Antibody Fv design against phosphoribosylglycinamide formyltransferase

The target is phosphoribosylglycinamide formyltransferase from the Terrabacteria group, possibly a single domain of it.

Target sequence: MSVRTSIKTLLLQENMTLTELAKIATETTGKQYTVDSLSRKLQNETMKFNEAEMLIKCIGYKINFEKTDKF

Starting Fv, numbered sequentially along each chain: VH: QVQLVQSGSEVKKPGASVKVSCKASGYIFGLSRISWVRQAPGQGLEWMGWIKPSNGATKYGNNLQGRVTVTTDTSTATAYMEVRSLTSDDTAVYYCARISFFDLKDNEDVWGQGTLVTVSS VL: DVVMTQSPLSLPVTLGQPASISCRSSQSSPLPGIVAPNNWFQQRPGQSPRRLIYKDDIRDSGVPDRFSGSGSGTTFTLKISRVEAEDVGIYYCMQNVLGPLTFGQGTKVEIK

Computed backbone of the complex, before any changes:
């Protein structure tokens, strides 16, 4: 599951709109987010990891990396 | 200052309904969900449901079997919680709360003072 | 359904001594690579609950620094470095996992 798909799933489950996510992200970072900018980032696979992590935190969750035993 | 003020205590007979109000002041009634949590005497906290005032979306706990309805009136910044078909097991203090999980400057939680509902024959 | 299990359920403490409360969530991950953080609430006798800690380890405004939270995987801990008389009450862990809020059973902290 891609991080883009995870963000869309969390938005649906939390009943959070892109407008609300844009507002929270703007207030959290001081960088301007809009519905249009978020929609394009979620359609395209150009989103940077740090930005995806920030958006997941804005929705109220955390990214966790599991250590794998496989080589 | 941010407050949630609840309606007063109620005594009900089994089979009746109760509707508790929760009036918000000191903030814009909006993004944060209003949760309802109850506490039976000597027991822990039980989440009942939430409502998102901006669009009326709701979610309910499984243990209430469709007996609970939460609503809002945005013109008065008031949330409501109704429990139907009351039994003695519904005797509890009922709280409304705004609980925020965001990293914003004004992200503190706010709880109402609680409303005691007593269900007795 | 998520279950939050607290230990201990009763915690008698001596003033000035440390206290520790554990909480375990039955949910490992709601989505691959995504976890819900834990929160800690305090309910003093006769009062409404208040949040102490959110996002595992962030203290709310006005919460003394003797309170600290931590979490790893599905296990979360609240520590009080030196218990004071005002710390008497019931402590709850809580998660928001895809909408529903789930509280632990509570841990009653009393002065011995």
């Amino acid at each position: 599951m891609s991080v883009r798909t995870s963000i869309k799933t969390l938005l649906l489950q939390e009943n959070m709109t892109l407008t609300e996510l844009a507002k929270i992200a703007t207030e959290t970072t001081g960088k301007q987010y809009t519905v249009d900018s978020l929609s394009r980032k979620l359609q395209n696979e150009t989103m940077k990891f740090n930005e995806a992590e920030m958006l997941i935190k804005c929705i109220g969750y955390k990214i966790n990396f599991e250590k794998t035993d496989k080589f | 200052q941010v407050q949630l003020v609840q309606s007063g205590s109620e005594v009900k007979k089994p089979g009746a309904s109760v509707k508790v109000s929760c009036k918000a002041s000191g903030y814009i009634f909006g993004l944060s969900r209003i949760s309802w949590v109850r506490q039976a005497p000597g027991q822990g906290l039980e989440w009942m449901g939430w409502i998102k005032p901006s669009n009326g979306a709701t979610k309910y706990g499984n243990n209430l079997q469709g007996r609970v309805t939460v609503t809002t009136d945005t013109s008065t910044a008031t949330a409501y919680m109704e429990v139907r078909s009351l039994t003695s097991d519904d005797t509890a203090v009922y709280y409304c709360a705004r609980i925020s999980f965001f990293d914003l400057k004004d992200n503190e939680d706010v709880w109402g003072q609680g409303t005691l509902v007593t269900v007795s024959s | 359904d998520v279950v939050m299990t607290q230990s201990p359920l009763s915690l008698p403490v001596t003033l000035g001594q440390p206290a520790s409360i554990s909480c375990r969530s039955s949910q490992s991950s709601p989505l691959p690579g995504i976890v819900a953080p834990n929160n800690w609430f305090q309910q003093r006798p006769g009062q409404s609950p208040r949040r102490l800690i959110y996002k595992d380890d962030i203290r709310d405004s006005g919460v003394p620094d003797r309170f600290s939270g931590s979490g790893s995987g599905t296990t979360f801990t609240l520590k009080i470095s030196r218990v004071e008389a005002e710390d008497v009450g019931i402590y709850y862990c809580m998660q928001n996992v895809l909408g529903p809020l789930t509280f632990g059973q509570g841990t009653k902290v009393e002065i011995k």

Every structure and effect described here is computed by a predictive model, not measured.

1. The first candidate is VH D103R + VL I34M + VL G99D. VL Ile34 rests against target Leu10, Ile56 and Tyr61, while VH Asp103 grazes target Thr28 and VL Gly99 grazes Glu14 and Tyr61. Think of these swaps as a large downgrade to predicted binding. No reliable pose emerges, so contacts cannot explain the loss. The starting design remains the parent sequence.

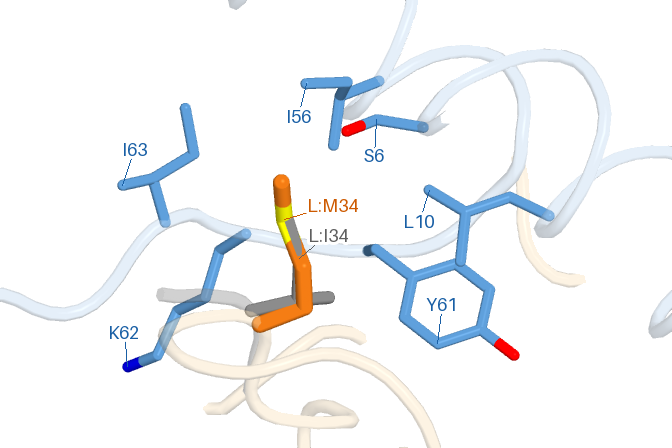
VL I34M, with the old side chain gray, the new one orange, and target residues including Leu10, Ile56 and Tyr61 blue. Throughout, dashed lines are the polar contacts of just the one model drawn; only those that persist from model to model count as bonds in the text.

2. In VH L31D + VL G33F + VL L98F, VH Leu31 initially touches target Glu20, VL Gly33 pairs backbones with target Asn64, and VL Leu98 meets target Gln13 and Tyr61. According to the structural model, the swaps decrease binding. VH Asp31 forms a salt bridge with target Lys23 and VL Phe98 adds target Leu10, but VH Phe102 leaves target Cys58. The added contacts may not make up for disturbed hydrophobic packing.

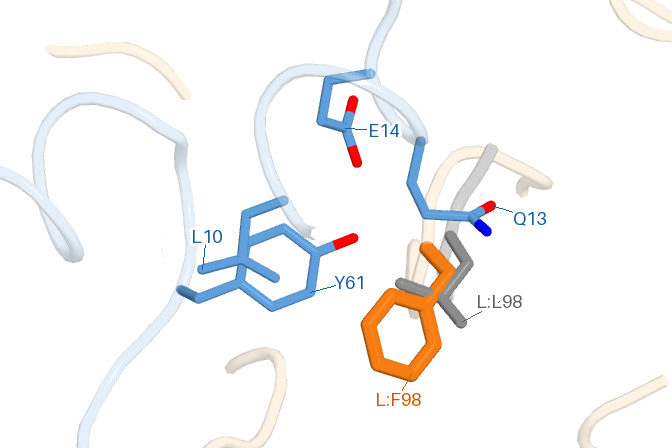
VL L98F beside target Leu10, Gln13, Glu14 and Tyr61.

3. VH L31D + VH D103E + VL L101P replaces a leucine lying on target Glu20, an aspartate brushing target Thr28 and a leucine with no stable contact. Predicted affinity declines from that of the parent sequence. None of the new residues holds the target, VH Arg33 loses its salt bridge to target Glu14, and VH Lys52 and Asn55 lose hydrogen bonds to target Asn15. The damage therefore seems indirect.

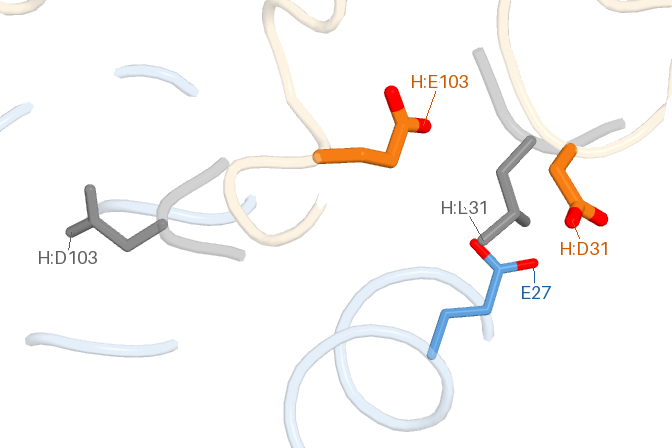
VH L31D + VH D103E with target Glu27, the old binder overlaid on the new pose.

4. Next is VH D103T + VH L104I + VL L98F. VH Asp103 skims target Thr28, VH Leu104 leans on target Glu27, and VL Leu98 contacts target Gln13 and Tyr61. The resulting binder is predicted to grip about as firmly as the parent sequence, which stays. VH Ile104 shifts to target Ile24, and VL Phe98 spreads over target Leu10, Gln13 and Tyr61. The wider coverage brings no evident benefit in this combination.

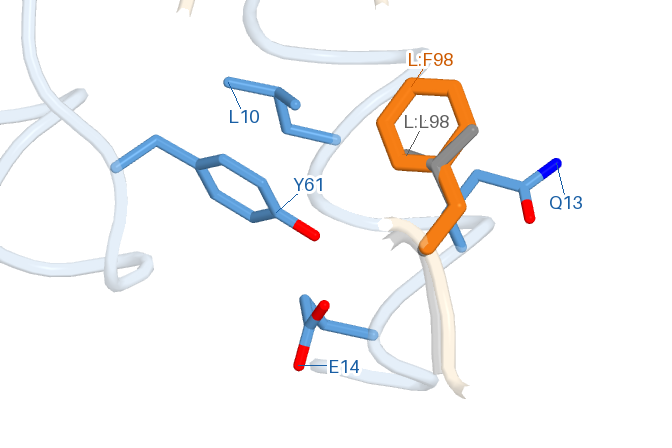
VL L98F among target Leu10, Gln13, Glu14 and Tyr61.

5. VL V35T + VL A36P + VL P37F alters CDR-L1 beside a target strand. VL Val35 pairs backbones with target Lys62 and touches Asn64, VL Ala36 sits on target Tyr61, and VL Pro37 only brushes target Gly60 to Lys62. With these swaps applied, binding is expected to go up, and the candidate becomes the parent sequence. VL Thr35 adds a hydrogen bond to target Asn64, and VL Pro36 stays on Tyr61. VL Phe37 covers target Lys57, Gly60, Tyr61 and Lys62 and bonds backbone to backbone with Gly60. Longer pairing and broader packing probably help, though no single swap can be credited.

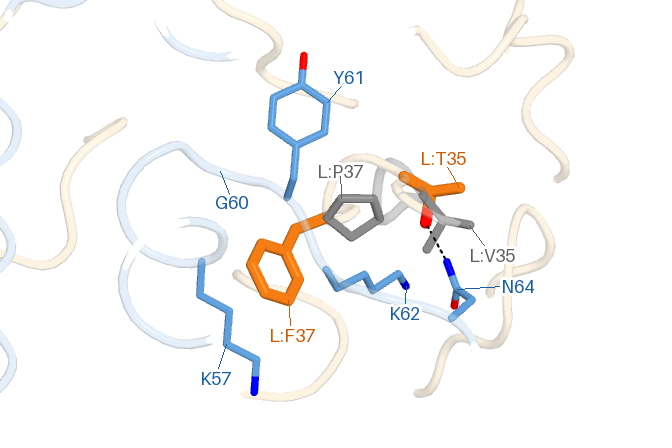
VL P37F + VL V35T along target Lys57, Gly60, Tyr61, Lys62 and Asn64.

6. VL G33F + VL T35V + VL F37K changes residues whose backbones pair with target Asn64, Lys62 and Gly60, respectively. Think of this set as a severe downgrade to modelled binding. The complex cannot be placed with confidence. One possibility is that a new lysine is poorly tolerated near target Lys57 and Lys62.

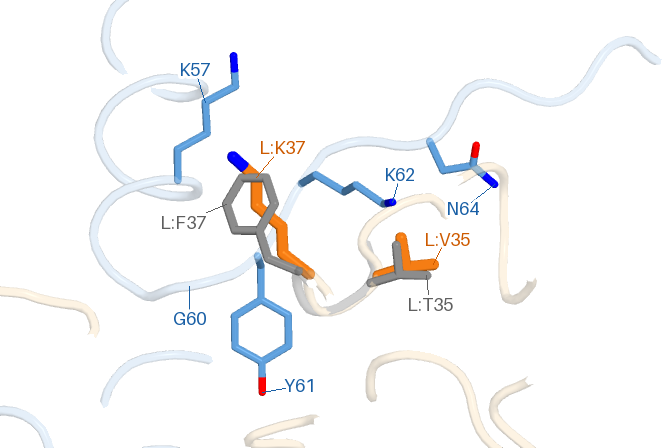
VL F37K + VL T35V with target Lys57, Gly60, Tyr61, Lys62 and Asn64.

7. In VH R33H + VL F37T + VL L98R, the outgoing VH Arg33 now only grazes target Glu14, the VL Leu98 backbone bonds to that glutamate, and VL Phe37 covers target Lys57 and Gly60 to Lys62. According to the model, binding is essentially unaffected, and the parent sequence stays. VL Thr37 keeps the strand packing and hydrogen-bonds to target Gly60, VL Lys55 reaches target Lys57, and VL Arg98 lies on target Gln13. A smaller polar residue may thus substitute for the ring.

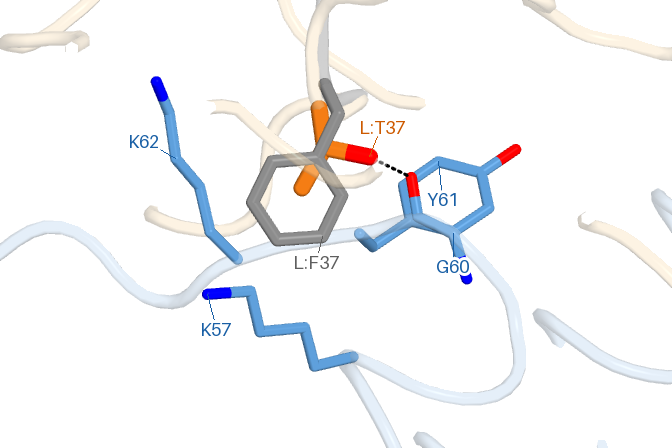
VL F37T beside target Lys57, Gly60, Tyr61 and Lys62.

8. VL P36W + VL V97I + VL G99R replaces the proline on target Tyr61 and two CDR-L3 residues that lightly touch target Glu14. Computed affinity falls below that of the parent sequence. VL Trp36 both contacts and hydrogen-bonds to target Tyr61, but VL Ile97 and Arg99 find no lasting partner, and VL Ile34 loses target Ile56. The extra bulk may unseat the neighboring packing.

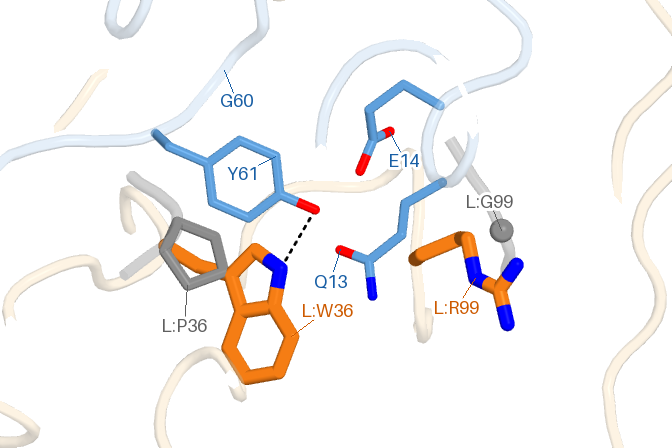
VL P36W + VL G99R with target Gln13, Glu14, Gly60 and Tyr61.

9. Next is VL P30T + VL G33N + VL F37G. VL Pro30 rests on target Gln13, VL Gly33 bonds to target Asn64, and VL Phe37 spans target Lys57 and Gly60 to Lys62. This yields a binder expected to grip less firmly than the parent sequence. The backbone bonds survive and VL Thr30 hydrogen-bonds to target Gln13, but VL Gly37 has no side chain to pack. Losing that packing, which threonine largely preserves, is a plausible cause.

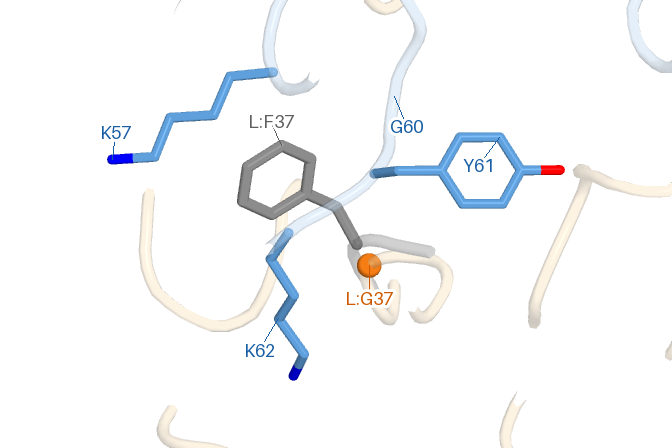
VL F37G next to target Lys57, Gly60, Tyr61 and Lys62.

10. VH I28T + VH N55D + VH N107Y changes one residue in each VH CDR, none in stable contact with the target in the parent sequence. If these swaps are applied, predicted binding goes up, and all three are carried forward. VH Tyr107 settles against target Lys23 and Ile24, VH Arg33 bonds to the backbone of target Glu14 and Asn15, and VH Trp50 meets Asn15. VH Thr28 and Asp55 remain unengaged. An aromatic ring suits the aliphatic surface of this helix, although its contribution is not isolated.

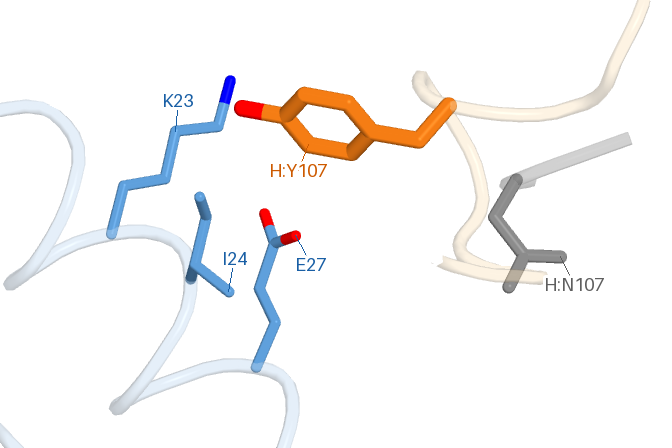
VH N107Y with target Lys23, Ile24 and Glu27, the old binder overlaid on the new pose.

11. In VH F102Y + VL P36F + VL F37E, VH Phe102 starts on target Ile24 and Cys58, while VL Pro36 and Phe37 lie around target Tyr61. According to the structural model, the swaps sharply decrease binding. There is no trustworthy pose to inspect. A hydroxyl in a hydrophobic patch, crowding at VL position 36 or a charge at VL position 37 could each contribute.

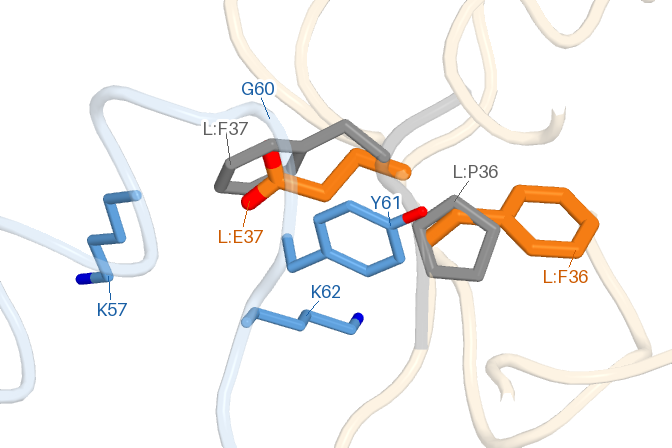
VL F37E + VL P36F near target Lys57, Gly60, Tyr61 and Lys62.

12. VL P36A + VL F37P + VL V97I restores two starting residues and enlarges a valine lying on target Glu14 and Tyr61. VL Pro36 and Phe37 also touch Tyr61, and Phe37 pairs backbones with target Gly60. Predicted affinity drops far below that of the parent sequence, with no dependable pose. Proline cannot donate a backbone hydrogen bond, which may matter. However, the starting design docks with VL Ala36 and Pro37, so the size of the loss is unexplained.

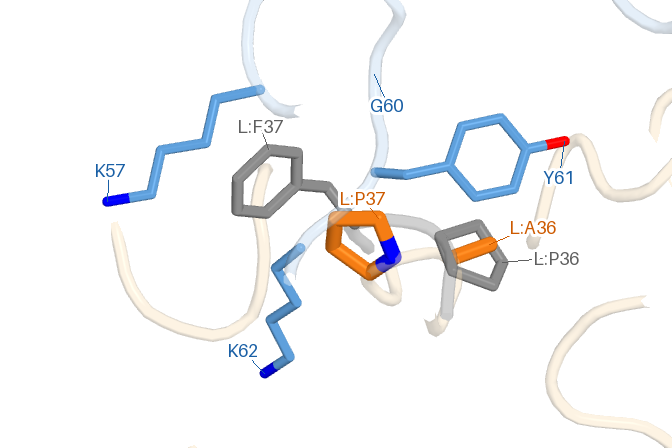
VL F37P + VL P36A beside target Lys57, Gly60, Tyr61 and Lys62.

13. Next is VL L31Q + VL I34F + VL G99L. VL Leu31 nestles among target Met1, Ser6, Thr9 and Leu10, VL Ile34 meets target Leu10, Ile56 and Tyr61, and VL Gly99 skims target Gln13 and Glu14. The resulting binder has a much weaker modelled grip than the parent sequence. Its placement is uncertain, so added polarity at VL position 31 and crowding at the other two are only possible explanations.

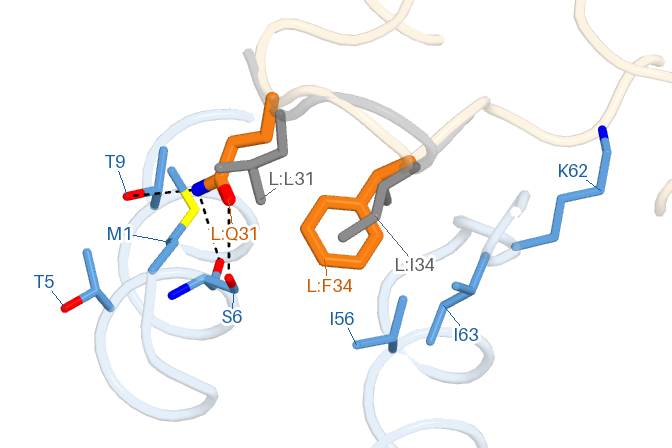
VL I34F + VL L31Q with target residues including Met1, Ser6, Thr9 and Ile56.

14. VH F102Y + VL L31E + VL T35Y replaces the ring on target Ile24 and Cys58, the leucine on the target's N-terminal region and the threonine bonded to target Lys62 and Asn64. With these swaps, binding is expected to go down. VH Tyr102 retains only target Ile24, and VL Glu31 only target Ser6. VL Tyr35 keeps its backbone pairing but lacks the hydrogen bond to target Asn64. More polar side chains probably fit the two hydrophobic sites less well.

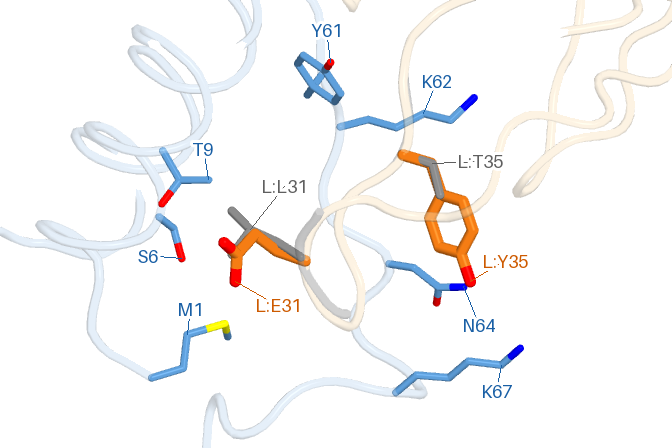
VL T35Y + VL L31E with target residues including Met1, Ser6, Thr9, Lys62 and Asn64.

15. In VH D55N + VL L98F + VL P100I, only VL Leu98 is engaged beforehand, touching target Gln13 and bonding through its backbone to Glu14. If the swaps are applied, computed binding goes up, making this the parent sequence. The restored VH Asn55 hydrogen-bonds to target Asn15, the VL Phe98 backbone adds a bond to target Tyr61, and VL Ile100 makes no stable contact. VH Arg33 trades its bonds to the target backbone for a salt bridge with Glu14, and VH Lys59 bonds to the backbone of target Gln13. This polar network may explain the gain. VL L98F also appears in a neutral and a losing candidate, so it cannot take the credit alone.

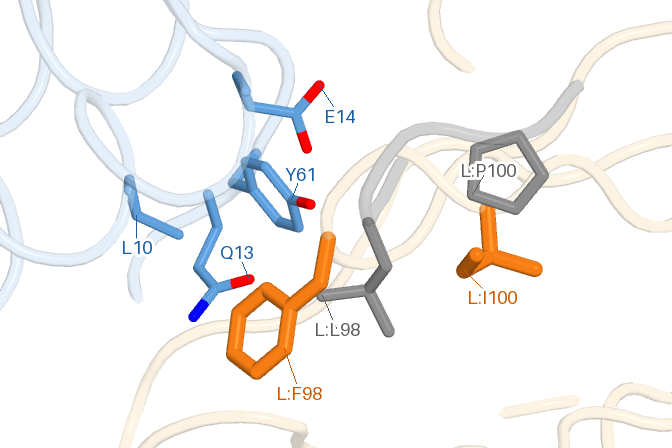
VL L98F + VL P100I with target Leu10, Gln13, Glu14 and Tyr61.

16. VH R33K + VH L104S + VL I34V changes the arginine paired with target Glu14, the leucine on target Ile24 and Glu27, and the isoleucine on target Leu10, Ile56 and Tyr61. Think of it as roughly neutral for predicted binding, with the parent sequence retained. VH Lys33 keeps the salt bridge, and VH Ser104 hydrogen-bonds to target Glu27. VL Val34 loses target Ile56, while VH Phe102 gains target Met16 and Ile59. Gains and losses appear to balance.

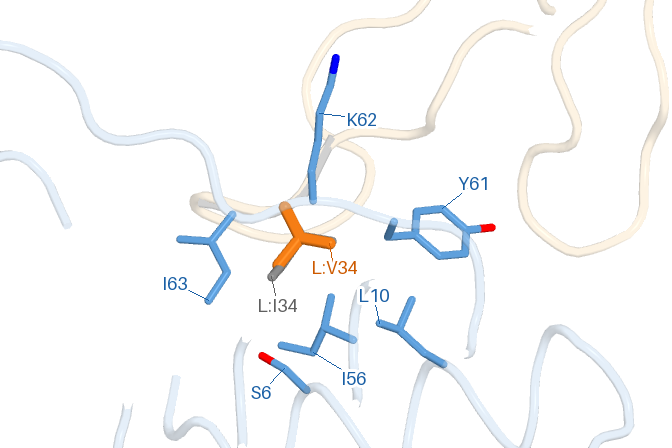
VL I34V among target residues including Leu10, Ile56 and Tyr61.

17. In VL D56N + VL V97Y + VL F98I, VL Asp56 begins in a salt bridge with target Lys62, VL Val97 brushes target Glu14 and Tyr61, and VL Phe98 contacts target Gln13, Glu14 and Tyr61. According to the model, the swaps decrease binding. VL Asn56 hardly reaches target Lys62, VL Tyr97 only grazes target Tyr61, and the VL Ile98 backbone lacks the bond to target Glu14. Losing the charge pair and that bond is the likely cost.

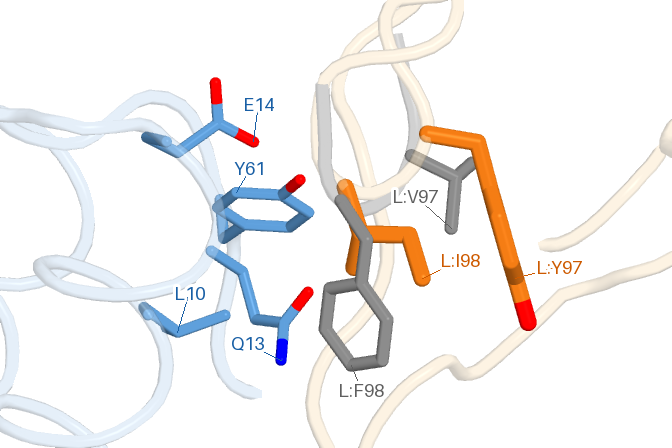
VL F98I + VL V97Y beside target Leu10, Gln13, Glu14 and Tyr61.

The best design is candidate 15, which has a confidently modelled interface and is predicted to bind far better than the start. It carries VH I28T + VH N107Y + VL V35T + VL A36P + VL P37F + VL L98F + VL P100I.

Final sequence: VH: QVQLVQSGSEVKKPGASVKVSCKASGYTFGLSRISWVRQAPGQGLEWMGWIKPSNGATKYGNNLQGRVTVTTDTSTATAYMEVRSLTSDDTAVYYCARISFFDLKDYEDVWGQGTLVTVSS VL: DVVMTQSPLSLPVTLGQPASISCRSSQSSPLPGITPFNNWFQQRPGQSPRRLIYKDDIRDSGVPDRFSGSGSGTTFTLKISRVEAEDVGIYYCMQNVFGILTFGQGTKVEIK

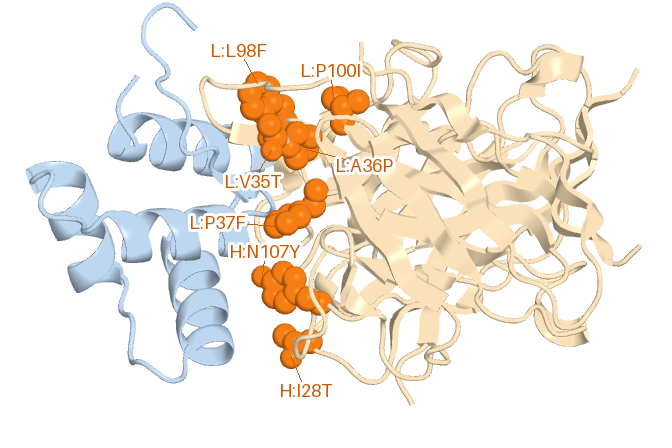
The whole final complex, with the target pale blue, the binder pale orange and side chains that differ from the start as orange spheres.

The predictions favor a CDR-L1 that pairs its backbone with target Lys62 and Asn64 and packs closely around Leu10 and Tyr61. That means leucine at VL 31, glycine at 33, isoleucine or valine at 34, and threonine, proline and phenylalanine at 35 to 37, with threonine apparently tolerated at 37. In CDR-H3 they favor aromatic rings, with VH Phe102 on target Ile24 and Cys58 and VH Tyr107 on target Lys23 and Ile24.

Around this packing, the favored design matches charges: a basic residue at VH 33 for target Glu14, VH Lys52 for target Glu20 and VL Asp56 for target Lys62. VH Asn55 bonds to target Asn15, and VL Phe98 lies on target Gln13.

The predictions disfavor candidates with polar residues at VL 31, methionine or phenylalanine at VL 34, large rings at VL 36, or glycine, proline or a charge at VL 37. The same holds for replacing VL Gly33 or Gly99, and for VH L31D or VH F102Y. Because swaps always come in groups, each of these preferences is an inference.